The target is a bacterial TIGR03086 family protein, possibly a single domain of it.

Target sequence: MTQQSMPNPAELYEAAVAQTRKFVAGVKADQMSAPTPCGEWNVQKLLGHINDATNYLTGFMGGSKPDIAAGQSALAAYDTITQAALASVKAAGAMEKKGPGPMGSETTGAQFTGLIFGDNLIHGWDVAKATGQDTAMDPKLVDACASMLEPTIEGGRSRGAFGSAVQPPPNASAQDKFLGMTGRKA

Starting binder sequence: MSAFDRMSESNKIFMILDGSLVPPDSPAYDKVVDLRKDVIAKDPNLTDEEKEELYAEVERRRRRN

Modelled complex:
């Protein structure tokens, strides 16, 4: 963690949701079958994963996961699902809530919100990359995510949870260095 | 109900967050595949048949990369 004050996880998550929303809105109908950086997931499946992870955050907080109407657009589904998650993380006591996290570890609402913030931010980049959009991310969100993930990435590497860092070019931007931490090539 | 849906909640969270963030062309992908198999093997809710279904799915994804 830096010497400077960091935004709380709910504020980080809200900002990441808004940034990723722009990428979701930019997906064209004919791109839903396009491959993504996420293995065999096409854009449609990646968007579904983003929404599933978001619903896990809502569930952790004790909120109600929304039903998605048949035929809703990807953006409408994303908005509905993230709006429920945002309401749940803003509720009183949310950041102090305790529950099961990855592999059974006890996790606080602040920690779980941070995990889903990272998932949303990183997969937002995957959506933008897969659909040919400008992949620039807010440097404040990139810095916050990198700082939060650095200790977790070291622990996750010893358990195999994150991939090996992709070495960035010598003069890589902060964003390119961050993507390398996640095993991605810019 | 799929075999994945029957996994314990904490293991589902792991499979969504850790396994989904590592692209298949990453040098660490084989380690993530091995960790996923270990999580499946130790899951308290899965039958042996459900574990075999999930192992097969994990291996199909590995062979493509």
């Amino acid at each position: 963690m830096t010497q400077q004050s960091m935004p709380n996880p709910a504020e980080l998550y809200e900002a990441a949701v808004a940034q990723t929303r722009k990428f979701v809105a930019g997906v064209k109908a004919d791109q839903m079958s396009a491959p993504t950086p996420c293995g065999e997931w096409n854009v449609q499946k990646l968007l579904g994963h983003i929404n599933d992870a978001t619903n896990y955050l809502t569930g952790f907080m004790g909120g109600s996961k929304p039903d998605i109407a048949a035929g809703q657009s990807a953006l409408a589904a994303y908005d509905t699902i993230t709006q429920a998650a945002l309401a749940s993380v803003k509720a009183a006591g949310a950041m102090e809530k305790k529950g099961p996290g990855p592999m059974g570890s006890e996790t606080t609402g602040a920690q779980f919100t941070g995990l889903i913030f990272g998932d949303n931010l990183i997969h937002g980049w995957d959506v933008a990359k897969a659909t040919g959009q400008d992949t620039a991310m807010d440097p404040k969100l990139v810095d916050a995510c990198a700082s939060m993930l650095e200790p977790t990435i070291e622990g996750g590497r010893s358990r195999g949870a994150f991939g090996s860092a992709v070495q960035p070019p010598p003069n890589a931007s902060a964003q390119d260095k961050f993507l390398g931490m996640t095993g991605r090539k810019a | 109900m799929s075999a994945f849906d029957r996994m314990s909640e904490s293991n589902k969270i792991f499979m969504i967050l850790d396994g989904s963030l590592v692209p298949p062309d990453s040098p660490a992908y084989d380690k993530v595949v091995d960790l996923r198999k270990d999580v499946i093997a130790k899951d308290p809710n899965l039958t042996d048949e459900e574990k075999e279904e999930l192992y097969a799915e994990v291996e199909r994804r590995r062979r493509r990369n």

All structures and binding effects described here are computed predictions, and none has been measured.

## Design 1: K12A/A28P

K12A/A28P scores below the starting binder, which remains the current lead. The changes remove a positive charge from the binder's first helix and put a proline in its second. Neither sequence has a reliably predicted placement on the target, so contacts cannot explain the difference.

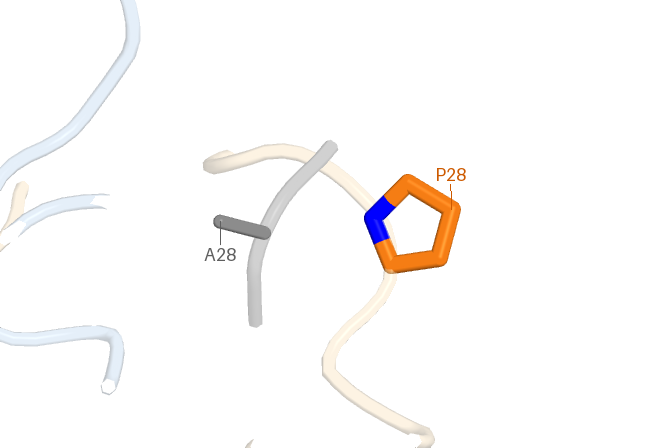
A28P, with the old binder laid onto the new pose and no target residue near enough to draw; close-ups show old side chains in gray, new ones in orange and target residues in blue. Here and below, any dashes link polar atoms that lie close in one sampled model; the text goes by what most predictions agree on, which may be fewer bonds.

## Design 2: L17F/S20D

L17F/S20D is predicted to diminish binding, and neither change is kept. It places an aromatic ring in the first helix and an acid in the loop that follows. The binder's position is still uncertain, leaving no contacts to account for the result.

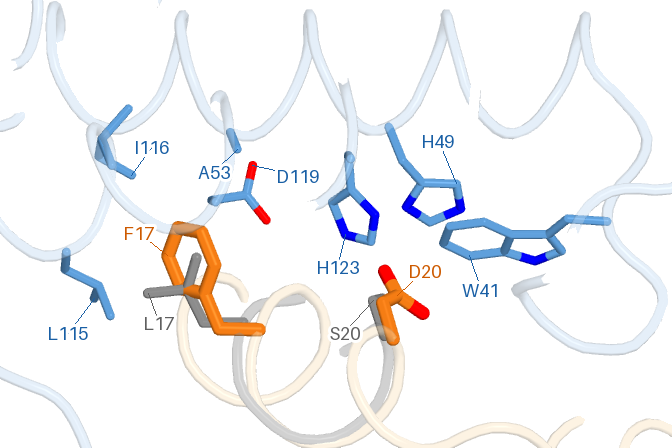
L17F and S20D with target W41, H49, A53, L115, I116, D119 and H123.

## Design 3: I13L/Y29R

I13L/Y29R scores far above the starting binder and becomes the current lead. The model now gives a well-defined complex. Binder L13, in the first helix, rests against a hydrophobic patch formed by target A53, Y56, F112, L115 and I116. Binder R29, in the second helix, forms a salt bridge with target E40.

Leucine generally suits a helix better than the β-branched isoleucine, and arginine offers an acidic partner the charge that tyrosine lacks. Either or both could account for the gain.

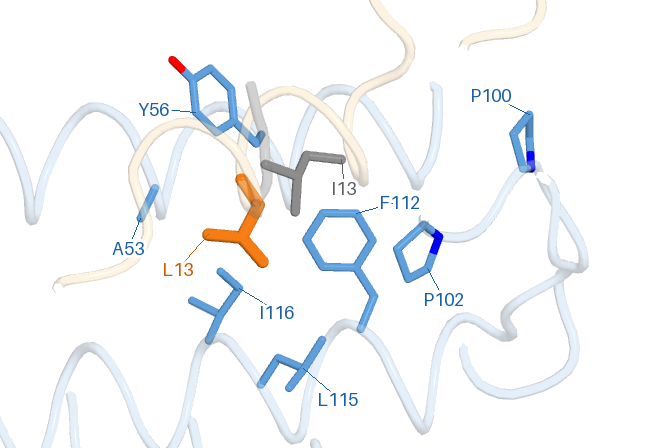
I13L with target A53, Y56, P100, P102, F112, L115 and I116.

## Design 4: F4Y/L13D/I16R/K42L

With F4Y/L13D/I16R/K42L, the design scores far below the current lead, and the complex is no longer reliably predicted. In the lead, binder F4 touches target Y56, binder K42 touches target M103, and binder I16 lies against target H49, D52, A53 and Y56, alongside the patch covered by binder L13.

Putting charges at both 13 and 16 is a plausible cause, since burying them means stripping away their water. The other changes may also contribute.

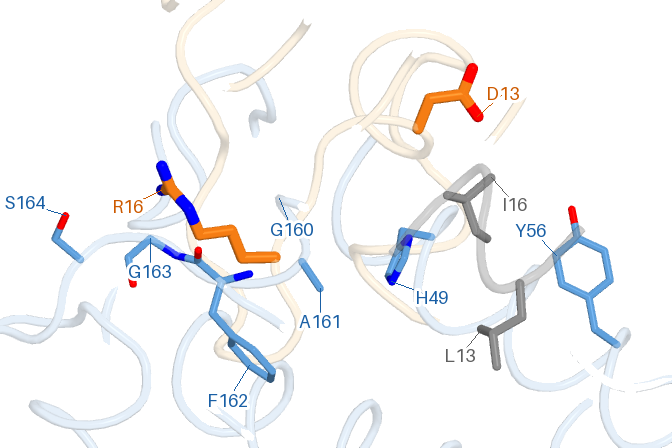
L13D and I16R, laid onto the earlier pose, with target H49, Y56 and G160 through S164.

## Design 5: E9D/S20L/R29Y/L35E

E9D/S20L/R29Y/L35E is predicted to diminish binding sharply. The lead's E9 lies along target Y56, G59, F60 and F112 and pairs with target K65, while its S20 meets target C38 and its L35 meets target R159. The variant has no dependable placement.

Aspartate shortens the reach at 9, leucine adds bulk to the loop, tyrosine cannot make the salt bridge to target E40, and glutamate replaces a nonpolar contact at 35. Their separate effects are unknown.

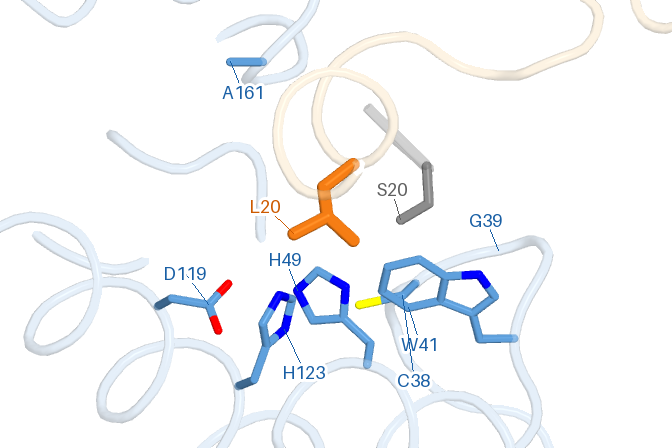
S20L, laid onto the earlier pose, with target C38, G39, W41, H49, D119, H123 and A161.

## Design 6: E9G/L35M

E9G/L35M also scores far below the current lead, and the binder's position becomes uncertain. Glycine removes the side chain that paired with target K65 and tends to destabilize a helix. Methionine keeps binder position 35 nonpolar, but is more flexible than the leucine that met target R159. Glycine seems the more disruptive change, though this pair does not isolate it.

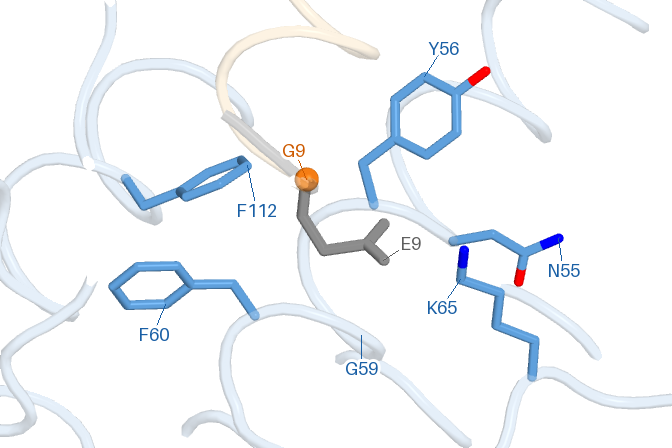
E9G, laid onto the earlier pose, with target N55, Y56, G59, F60, K65 and F112.

## Design 7: S20G

On its own, S20G is predicted to diminish binding greatly. The lead's S20 sits in the loop against target C38, and with glycine there the model cannot settle on a complex. That small contact hardly explains so large a drop. Added flexibility may be costly in the loop as it stands in this lead.

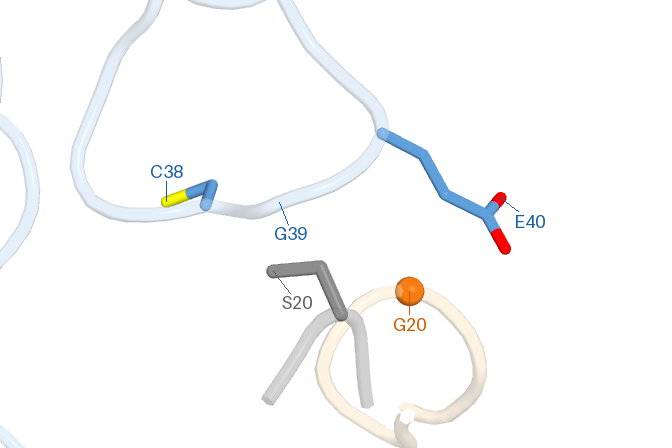
S20G, laid onto the earlier pose, with target C38, G39 and E40.

## Design 8: I16L/D18S/L21G/V22I

I16L/D18S/L21G/V22I is predicted to boost binding, and all these changes pass into the new current lead. Binder L16 meets the same target residues as the isoleucine did: H49, D52, A53 and Y56. Binder S18, like the aspartate before it, only brushes the target around G160 and A161.

The loop's other contacts differ more. Binder L21 lay against target R184, whereas G21 makes backbone hydrogen bonds with target A161 and G163. Binder V22 only grazed target G160 and F162, whereas I22 sits firmly against them and hydrogen-bonds through its backbone to target G39. Glycine may let the main chain come close enough for this pairing.

The binder also shifts. Its L13 gains target G101 and P102 and its L17 gains target L115, while its F4 and E9 leave target Y56. No single change can be credited with the improvement.

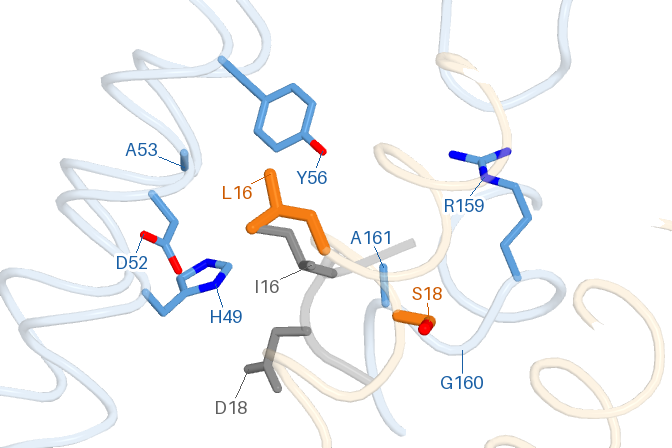
I16L and D18S with target H49, D52, A53, Y56, R159, G160 and A161.

## Design 9: L16I/I22V

Restoring the earlier residues with L16I/I22V gives a design that scores below the current lead. Binder I16 keeps target Y56 but loses H49, D52 and A53. Binder V22 retains the backbone bond to target G39 and the contact with F162, but loses G160.

A new hydrogen bond from binder K31 to the backbone of target R157 does not make up the difference. In this arrangement, leucine at 16 and isoleucine at 22 appear to fill the interface better, at least as a pair.

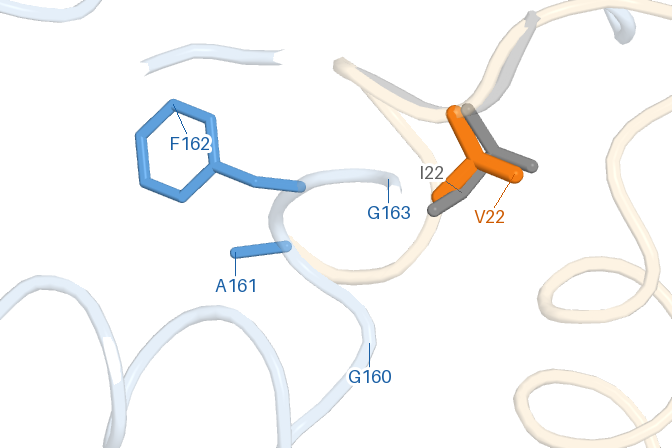
I22V with target G160, A161, F162 and G163.

## Design 10: V32A

V32A scores about level with the current lead, which keeps its valine. That residue, in the binder's second helix, rests on target G160, and alanine only just reaches it. Elsewhere, binder R61 comes against target E40 but also near the like charge of target K45. Either the valine contact matters little or these effects offset one another.

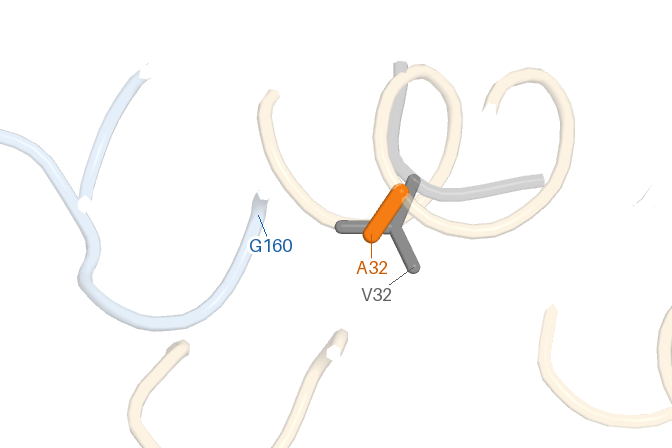
V32A with target G160.

## Design 11: S10F/G21V/P24L/R29N

S10F/G21V/P24L/R29N scores far below the current lead. Binder S10 only skimmed target G101, P102 and G104, while F10 makes substantial contact with target G101, P102, T107, F112 and L115.

However, binder V21 loses the backbone bonds to target A161 and G163. Binder P24 and R29 both lay against target G39, with R29 also hydrogen-bonding to its backbone, and neither replacement holds a stable contact. The binder moves, so that its F4 and E9 engage the target while its L13 loses target G101 and P102 and its L17 loses target L115. The added hydrophobic contact apparently cannot compensate for these losses.

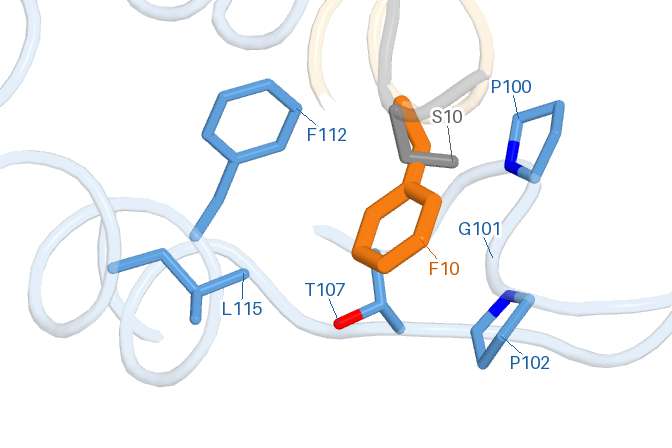
S10F, with the old binder laid onto the new pose, and target P100, G101, P102, T107, F112 and L115.

## Design 12: R36F

R36F is predicted to diminish binding by a wide margin. In the current lead, R36 on the binder's second helix forms a salt bridge with target E40, while phenylalanine finds no lasting partner. The backbone bonds from binder G21 and I22 disappear too, and the contacts gained by binder S10 with target M103 and binder L17 with target D119 do not compensate. The salt bridge may help hold the loop in place against the target.

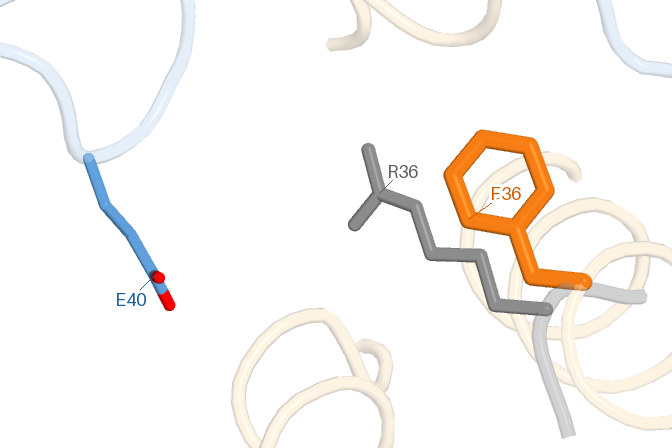
R36F with target E40.

## Design 13: V32L

V32L scores below the current lead and is dropped. Although larger than valine, leucine makes only glancing contact with target E40 and G160. Alanine also touched G160 lightly and was tolerated, so the weaker contact alone is an unlikely explanation. Leucine's size or shape may fit poorly here.

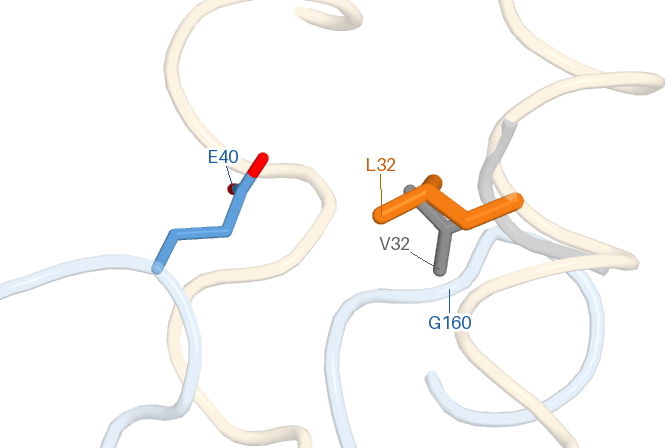
V32L with target E40 and G160.

## Design 14: R36E

Reversing the charge with R36E puts the design far below the current lead, with no trustworthy placement on the target. The salt bridge is no longer possible, and the new glutamate would probably repel target E40.

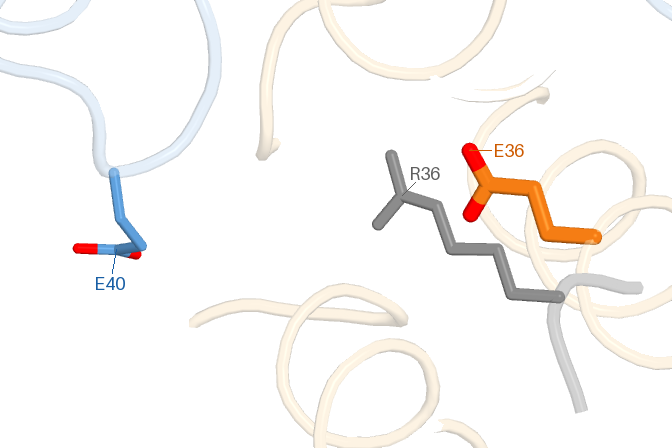
R36E with target E40.

## Design 15: R36N

R36N is likewise predicted to diminish binding strongly. Asparagine is polar, but it is short and uncharged and makes no persistent contact with the target. Binder G21 again loses its bonds to target A161 and G163, although binder S10 gains target M103 and binder S20 hydrogen-bonds to target H123.

Aromatic, acidic and neutral polar replacements all score far below R36, which suggests that its long, positive side chain is what suits target E40.

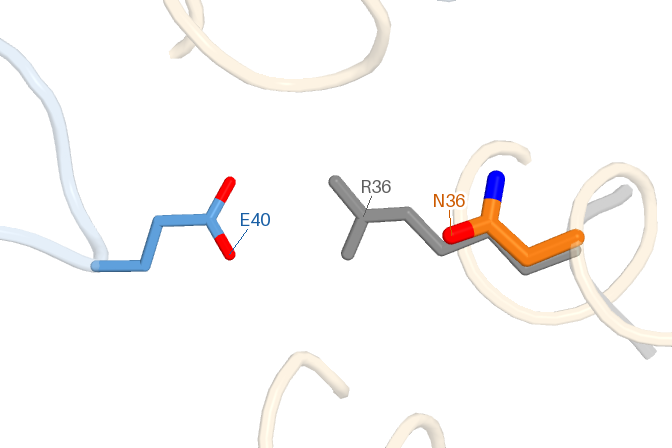
R36N with target E40.

## Design 16: S20G

In this background, S20G is predicted to boost binding and is kept. Binder S20 lay against target W41, while G20 lightly touches target C38, E40, W41, H123, A161 and R184. Binder S10 also gains a hydrogen bond to the backbone of target G104.

The same change scored far below its parent in design 7, before the changes at 16, 18, 21 and 22. With the loop now secured by backbone bonds, glycine may allow a closer fit at less cost in flexibility, though the contacts do not establish this.

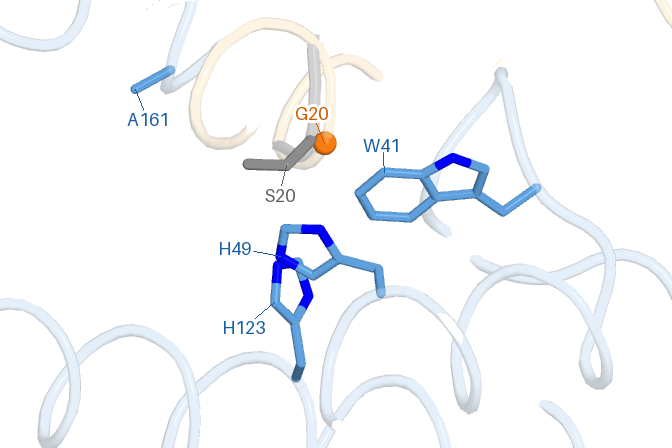
S20G with target W41, H49, H123 and A161.

## What the predictions favor

Design 16 is the best overall. It carries I13L/I16L/D18S/S20G/L21G/V22I/Y29R, scores far above the starting binder and has a confidently predicted interface.

Its sequence is: MSAFDRMSESNKLFMLLSGGGIPPDSPARDKVVDLRKDVIAKDPNLTDEEKEELYAEVERRRRRN

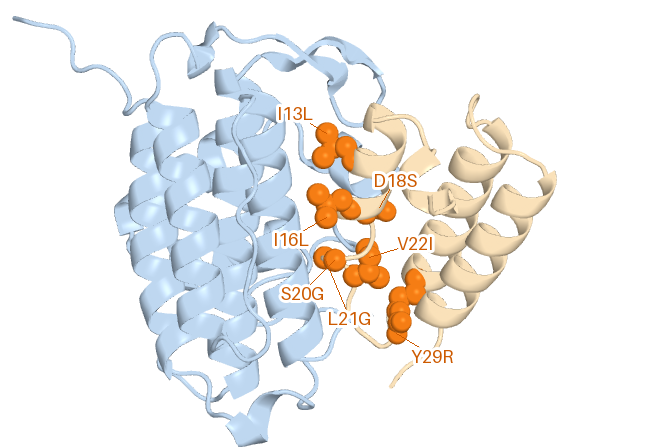
The whole final complex, with the target in pale blue, the binder in pale orange and side chains that differ from the start as orange spheres.

On the binder's first helix, the predictions favor leucines at 13, 16 and 17, covering the target surface around A53, Y56, P102, F112 and L115. Binder K12 adds contact with target Y56, S10 hydrogen-bonds to the backbone of target G101 and G104, and F14 joins the second helix's L35 against target R159.

In the binder's loop, they favor glycines and backbone pairing: G19 with target G160, G21 with target A161 and G163, and I22 with target G39. The nonpolar side chain of I22 meets target F162, and binder P24 rests on target G39. Glycine at 20 is favored only in the remodelled interface.

On the second helix, the clearest preference is for R36 opposite target E40. Binder R29 hydrogen-bonds to the backbone of target G39, and position 32, facing target G160, suits a small side chain such as valine or alanine.

The predictions argue against giving up R36 or enlarging position 32 to leucine. Charges at 13 and 16 and bulky residues at 20 and 21 also look best avoided, though that evidence comes from designs with several changes at once.